# Minibinder mutations against a DUF7344 domain

The binder covered a largely helical surface of a DUF7344 domain-containing protein from Haladaptatus halobius, where nonpolar side chains lay among polar and charged ones. The starting design, an 85-residue minibinder, met this surface mainly with its second helix and fourth strand.

Target sequence: MTLCKHTTHDIPVDALMKVLTDPCRRTVLSYLRTKDTDIAILDELAGYVQNNVEAIRSHYQAQIVLVHQHLPALADHRLIEYDTRHQTIRYRESTVGEAFLKVTAQGE

Starting binder sequence: MERELRKLVEKAYALYKKDPRRPFAVESENIRIEYRDGEMIFYVRYNGRVHRFAVPVAGNSLETVYRLALGMVVIIAIQEAREAQ

All structures and binding outcomes here were computed, and none was tested experimentally. In each round a script mutated the binder, and the variant was compared with the reference, the best design up to that point.

## Round 1: Asp19Asn, Asn60Asp, Leu68Phe, Gly71Ala

All told, this variant was predicted to bind more strongly. On helix 2, Leu68 had rested against target Thr21 and Arg26, and the larger Phe also reached Met17, Phe100 and Thr104. Gly71 had only grazed target Phe100 and Val103, whereas Ala's methyl group packed against both. Binder Ile78 lost contact with target Val96, and loop positions 19 and 60 made no lasting contact before or after.

Fuller nonpolar packing probably helped, though no mutation was tested alone. All four were carried into the new reference.

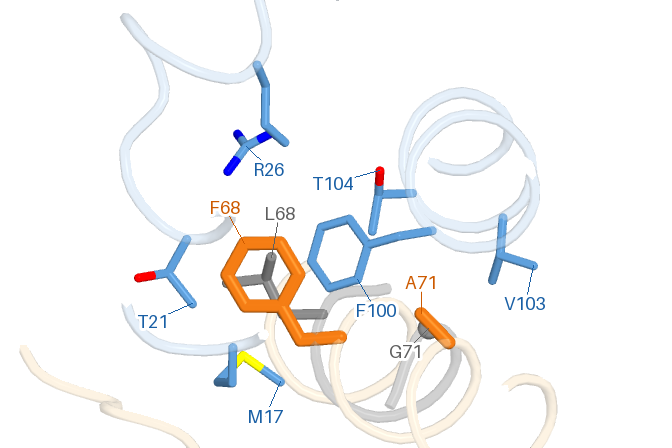
Leu68Phe and Gly71Ala, with old side chains in gray, new ones in orange, and target residues including Met17, Phe100 and Val103 in blue. In every panel, a dashed line is a polar contact in that particular model; the text follows the consensus of the predictions, so the two can differ.

## Round 2: Phe53Glu, Phe68Val, Met72Glu, Ile75Leu

With these mutations, predicted binding weakened sharply, and no reliable complex emerged. Phe53 on strand 4 had packed against target Val13, and Met72 on helix 2 against Val13, Met17 and Phe100. Glutamates would put charge against these nonpolar partners, a plausible cost, but the shorter Val68 and reshaped Leu75 could also have contributed. The reference was kept.

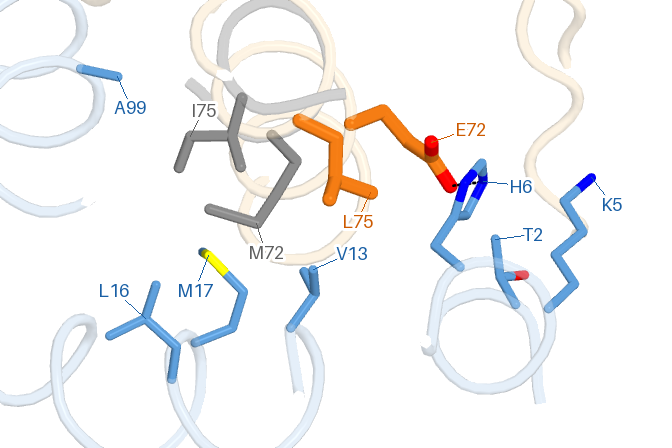
Ile75Leu and Met72Glu near target Val13, Leu16 and Met17.

## Round 3: His51Phe, Arg67Asn, Ile75Phe, Arg82Gln

This variant's modeled grip was far looser than the reference's, with no dependable placement on the target. His51 had made no lasting contact. On helix 2, Arg67 had lain against target Val103 and Gly107, Ile75 had packed against Leu16, Val96 and Phe100, and Arg82 had hydrogen-bonded to Thr95. Shortening the arginines or crowding position 75 could have been responsible. The mutations were dropped.

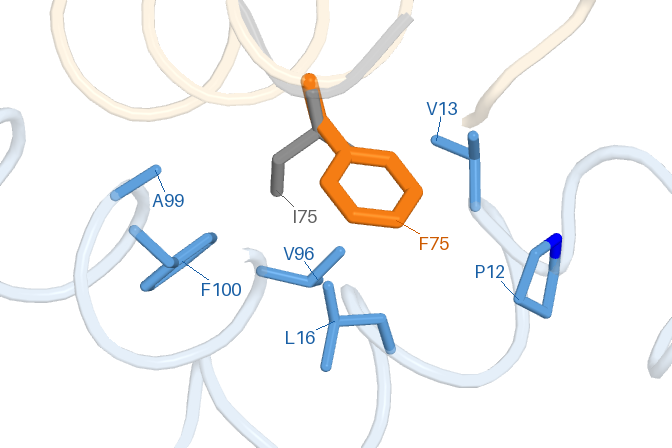
Ile75Phe, overlaid on the reference pose, near target Leu16, Val96 and Phe100.

## Round 4: Arg52Ile, Phe53Met, Pro56Ala, Arg82Lys

In short, the prediction for this set was much worse, and the binding position became uncertain. Along strand 4, Arg52 had brushed target Asp14, Phe53 had met Val13, and Pro56 had met Thr21. The replacements removed a charge and two rigid rings, while Lys82 may not have reproduced arginine's hydrogen bond to target Thr95. None was retained.

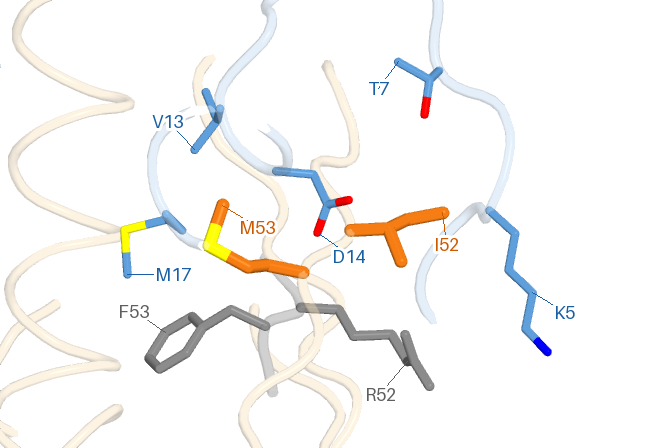
Phe53Met and Arg52Ile near target Val13, Asp14 and Met17.

## Round 5: Ala58Arg

Ala58Arg made little difference to predicted binding. Neither side chain at this loop position held a contact with the target, so the added charge apparently had no partner. The reference stayed the same.

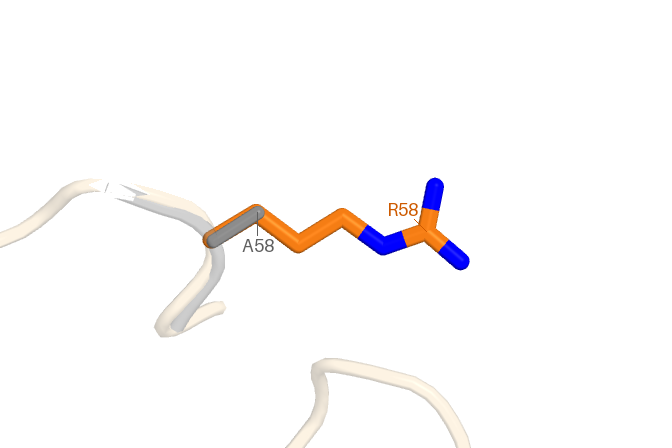
Ala58Arg, with no target residue close enough to draw.

## Round 6: Ile75Tyr

Overall, the Ile75Tyr variant was predicted to bind far more weakly. Ile75 had fitted against target Leu16, Val96 and Phe100, but Tyr yielded no trustworthy complex. This nonpolar patch seemed to need isoleucine's compact, branched shape, which a large ring with a hydroxyl could not supply. Ile75 stayed.

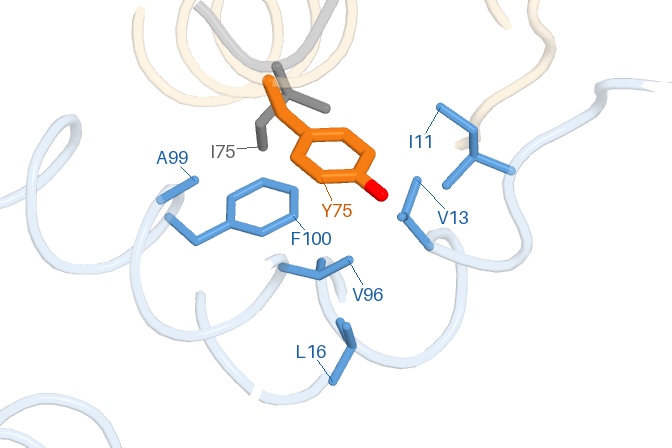
Ile75Tyr near target Leu16, Val96 and Phe100.

## Round 7: Val55Asn, Phe68Ile, Ala71Val

When these mutations were introduced, predicted binding fell steeply and no clear binding position remained. Val55 had only skimmed target Met17. Ile68 removed the ring that had stretched from target Arg26 to Phe100, while Val71 added bulk where Ala already met Phe100 and Val103. Both are branched next to the backbone, which also tends to suit helices less well. The set was discarded without a single cause being established.

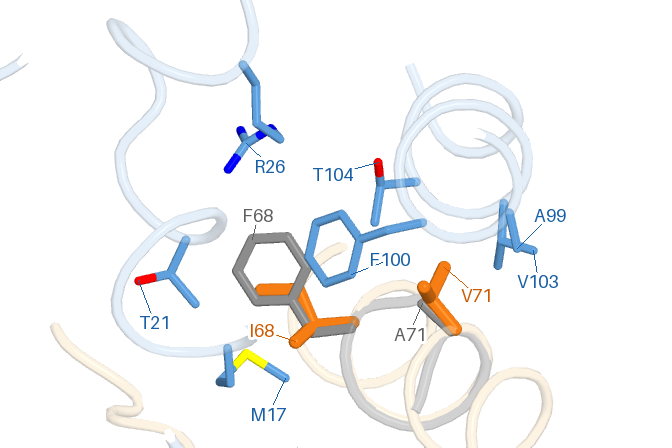
Phe68Ile and Ala71Val, overlaid on the reference pose, near target Met17, Phe100 and Val103.

## Round 8: Arg67Met, Ala71Tyr, Ile78Ser

The predicted hold of this variant was much weaker, and it could not be placed reliably. Tyr71 may have been too large for the space beside target Phe100 and Val103. However, Met67 also removed a charge beside target Val103 and Gly107, and Ser78 shrank the side chain resting on Thr95. The reference stood.

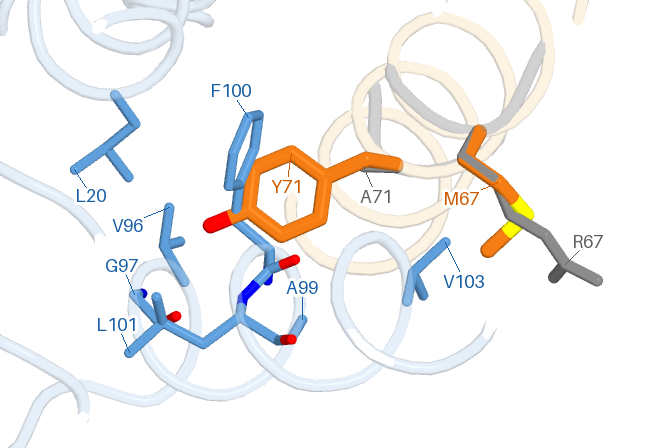
Arg67Met and Ala71Tyr, overlaid on the reference pose, near target Ala99, Phe100 and Val103.

## Round 9: Ile78Thr

The computed verdict on Ile78Thr was much worse, with no convincing complex. Ile78 on helix 2 had packed against target Thr95. Threonine keeps the branching but is smaller and polar, which suggested that nonpolar bulk mattered here, as would also fit the earlier serine variant. Ile78 was retained.

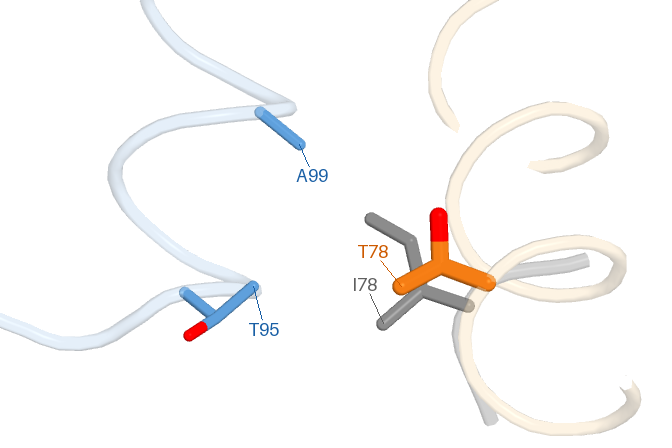
Ile78Thr, overlaid on the reference pose, near target Thr95 and Ala99.

## Round 10: Arg52Gln, Pro56Glu, Glu83Arg

These mutations amounted to a large predicted loss for binding and left the complex ill-defined. Gln52 removed a positive charge near target Asp14, and Glu56 put a negative one where proline had packed against Thr21. Glu83 had made no steady contact, so the strand mutations were the likelier, though unproven, causes. All three were dropped.

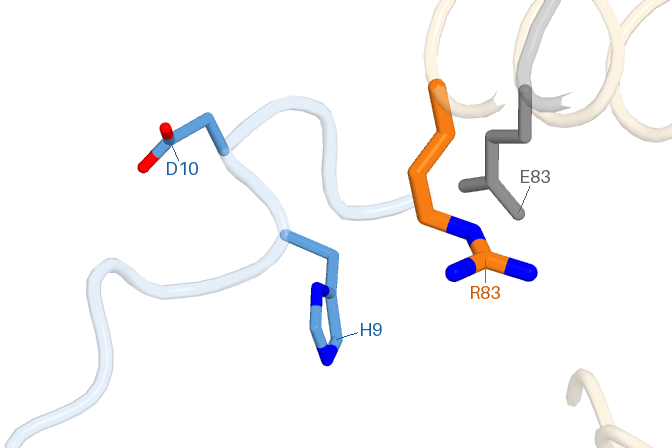
Glu83Arg near target His9 and Asp10.

## Round 11: His51Thr, Arg67Tyr, Phe68Leu, Ala71Leu

Taken together, these mutations gave far weaker predicted binding and no dependable pose. His51 had lacked a steady partner, but the other three residues had all packed against the target helix bearing Phe100 and Val103. Leu71 may have crowded that helix, like the other enlargements of Ala71, although its effect was not separated from those of Tyr67 and Leu68. The reference was unchanged.

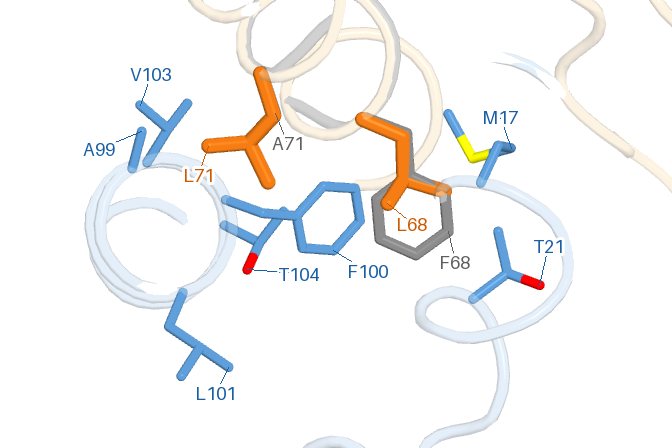
Phe68Leu and Ala71Leu, overlaid on the reference pose, near target Met17, Phe100 and Val103.

## Round 12: Ile75Met

With Ile75Met, binding was expected to weaken greatly, and the binder had no reliable placement. Methionine is nonpolar like isoleucine, but longer, unbranched and more flexible. Nonpolar character alone therefore seemed insufficient against target Leu16, Val96 and Phe100, and shape again appeared to matter. Ile75 stayed.

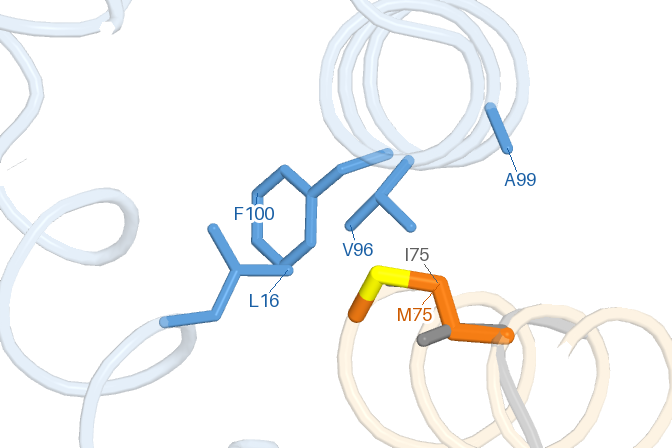
Ile75Met, overlaid on the reference pose, near target Leu16, Val96 and Phe100.

## Round 13: Ala58Arg, Phe68Leu, Gln79Leu

This variant's predicted grip was tighter than before, and the binder shifted on the target. Of Phe68's partners, Leu68 kept only target Phe100. On the same helix, Gln79 had brushed target Asp10, Ile11, Val13 and Val96, and Leu79 lightly touched just the two valines. Arg58 stayed clear of the target. Binder Phe53 gained target Met17, while Met72 lost Val13 and Arg82 lost its hydrogen bond to Thr95.

These contacts did not readily explain the gain. Ala58Arg alone had been neutral, which pointed toward the leucines without distinguishing between them. All three mutations entered the new reference.

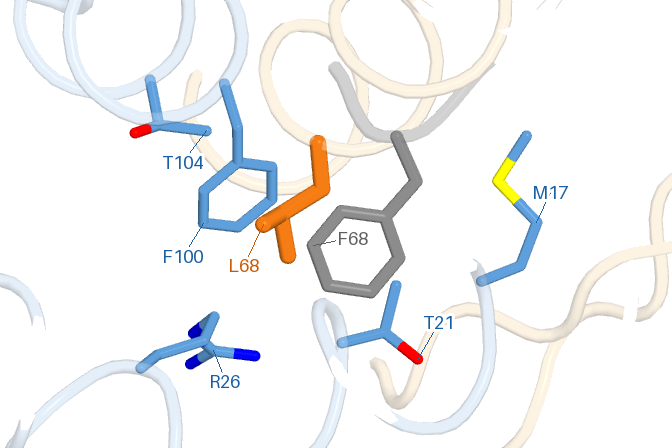
Phe68Leu near target Thr21, Arg26 and Phe100.

## Round 14: Ala14Glu

In a word, the prediction for Ala14Glu was neutral. This position on the binder's first helix made no lasting target contact with either residue, which probably explained the tolerance for charge. It was not carried forward.

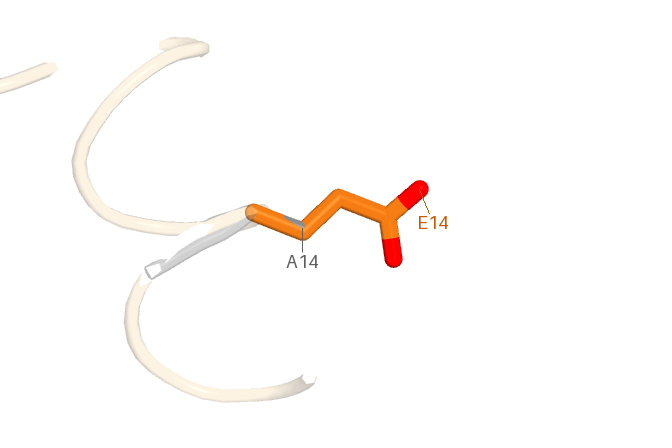
Ala14Glu, with the earlier binder overlaid on the variant's pose and no target residue close enough to draw.

## Round 15: His51Phe, Met72Leu, Ile75Tyr, Ile76Met

This set was a heavy loss for predicted binding, leaving no credible pose. His51 had packed against target Ile11, Met72 against Met17 and Phe100, Ile75 against Val96 and Phe100, and Ile76 against Val13. Ile75Tyr alone had been very damaging in an earlier reference and may have sufficed here, so little could be learned about the others. None was kept.

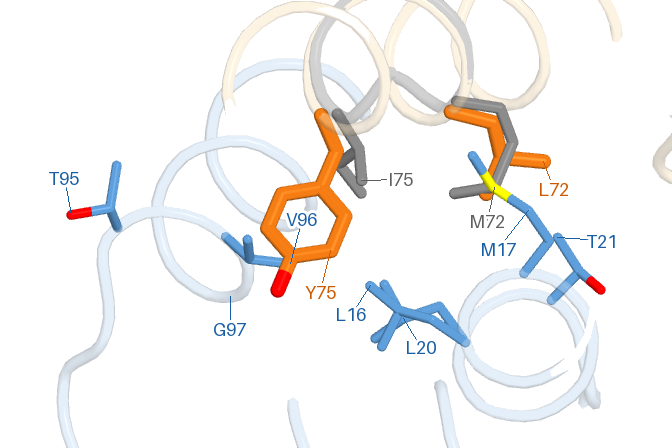
Ile75Tyr and Met72Leu, overlaid on the reference pose, near target Leu16, Met17 and Val96.

## Round 16: Met72Ala

On balance, the Met72Ala variant was predicted to bind far more strongly. Met72 had packed against target Met17 and Phe100, whereas Ala touched only Met17. Binder Ile75 gained target Val13, although Glu63 lost Gly107 and Glu83 came near the similarly charged Asp10.

The long methionine may have kept helix 2 from seating well, while alanine, small and favorable in helices, let its neighbors fit. This variant became the reference.

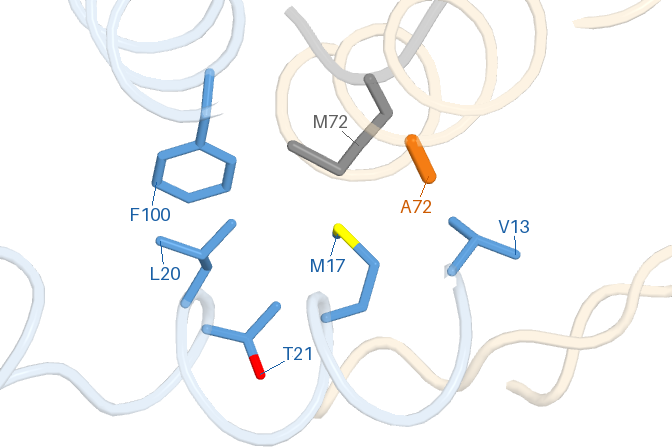
Met72Ala near target Val13, Met17 and Phe100.

## Round 17: Glu27Lys, Tyr43Phe, Phe53Arg

Once these mutations were made, predicted binding dropped sharply and the pose became unreliable. Glu27 on strand 1 had grazed target Leu3, and Tyr43 on strand 3 had grazed Leu3 and Lys5. Phe53 had packed against target Met17, so exchanging its ring for a charged side chain was the most plausible cause, though it was not isolated. The reference remained.

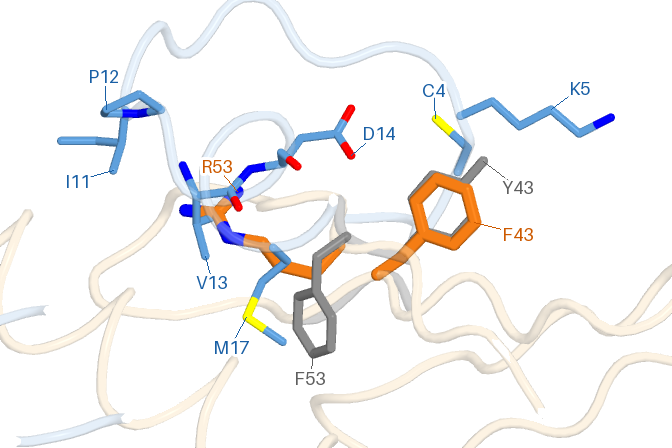
Phe53Arg and Tyr43Phe, overlaid on the reference pose, near target Lys5, Val13 and Met17.

## Round 18: Glu34Gln, Tyr43Gln, Ala72Met

The modeled grip of this variant was much looser, and the binder moved. Position 34 made no steady contact either way, and Gln43 lost tyrosine's light touch on target Leu3 and Lys5. Met72 reached beyond target Met17 to Leu20, Thr21 and Phe100. Binder Glu63 gained target Gly107 and Ile76 gained Met17, but His51 lost Ile11, Ile75 lost Val13, and Arg52 lost its salt bridge with Asp14.

Although the glutamines may have contributed, this agreed with round 16: bulk at position 72 seemed to gain local contacts at the expense of the wider fit. The set was dropped.

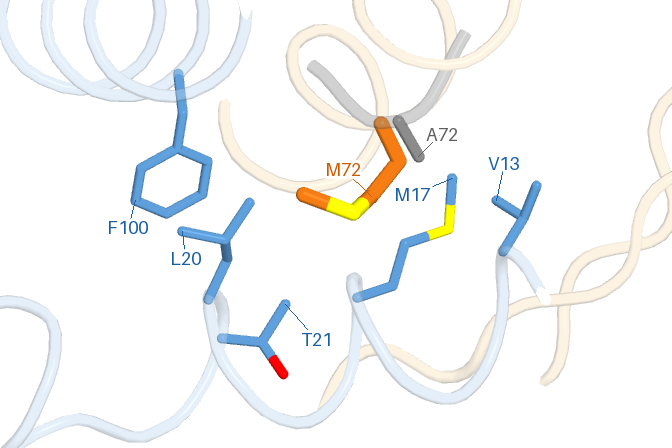
Ala72Met near target Met17, Leu20, Thr21 and Phe100.

## Round 19: Arg21Glu

Arg21Glu left predicted binding about the same. This binder loop position had no steady target contact with either charge. Binder Glu83 no longer lay close to target Asp10, but that brought no evident benefit, and the reference was kept.

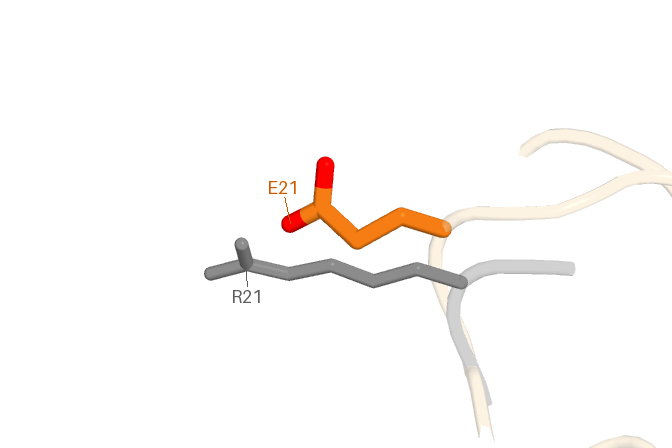
Arg21Glu, with no target residue close enough to draw.

## The resulting design

The best design came from round 16. It had a confidently modeled interface and was predicted to bind far better than the start. It carried Asp19Asn, Ala58Arg, Asn60Asp, Gly71Ala, Met72Ala and Gln79Leu, with position 68 back at leucine.

Final binder sequence: MERELRKLVEKAYALYKKNPRRPFAVESENIRIEYRDGEMIFYVRYNGRVHRFAVPVRGDSLETVYRLALAAVVIIAILEAREAQ

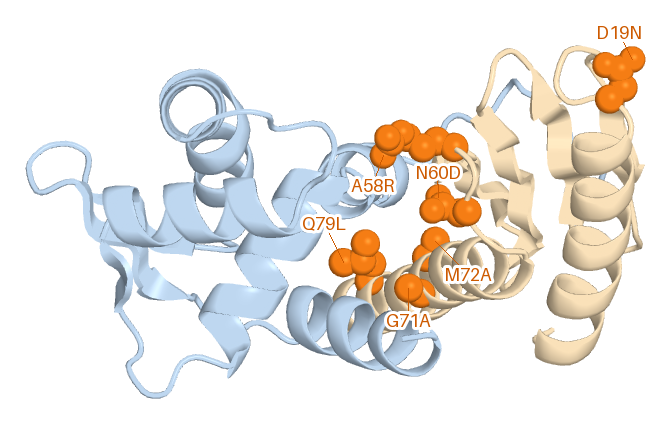
The final complex, with the target in pale blue, the binder in pale orange, and side chains that differ from the start as orange spheres.

## What the predictions favored against this target

The predictions favored a closely fitted, nonpolar face on binder helix 2. The clearest preferences, each tested singly, were small Ala72 against target Met17, branched Ile75 against Val13, Val96 and Phe100, and nonpolar Ile78 against Thr95. Ala71 against target Phe100 and Val103 also appeared to suit a tight space, though it was only tested in combinations. Around these, Leu68 met target Arg26 and Phe100, Leu70 met Val103, Ile76 met Val13, and Leu79 met Ile11 and Pro12.

Strand 4 supplied further packing, with His51 on target Ile11, Phe53 on Met17 and Pro56 on Thr21. Binder Arg52 formed a salt bridge with target Asp14, and Arg67 on helix 2 hydrogen-bonded to Gln106.

The predictions argued against methionine at binder position 72, replacing Ile75, and a smaller polar residue at 78. Less directly, they argued against anything larger than alanine at 71 and against charge at 53, 56 or 72. Charge changes away from the interface, at binder positions 14, 21 and 58, made little predicted difference.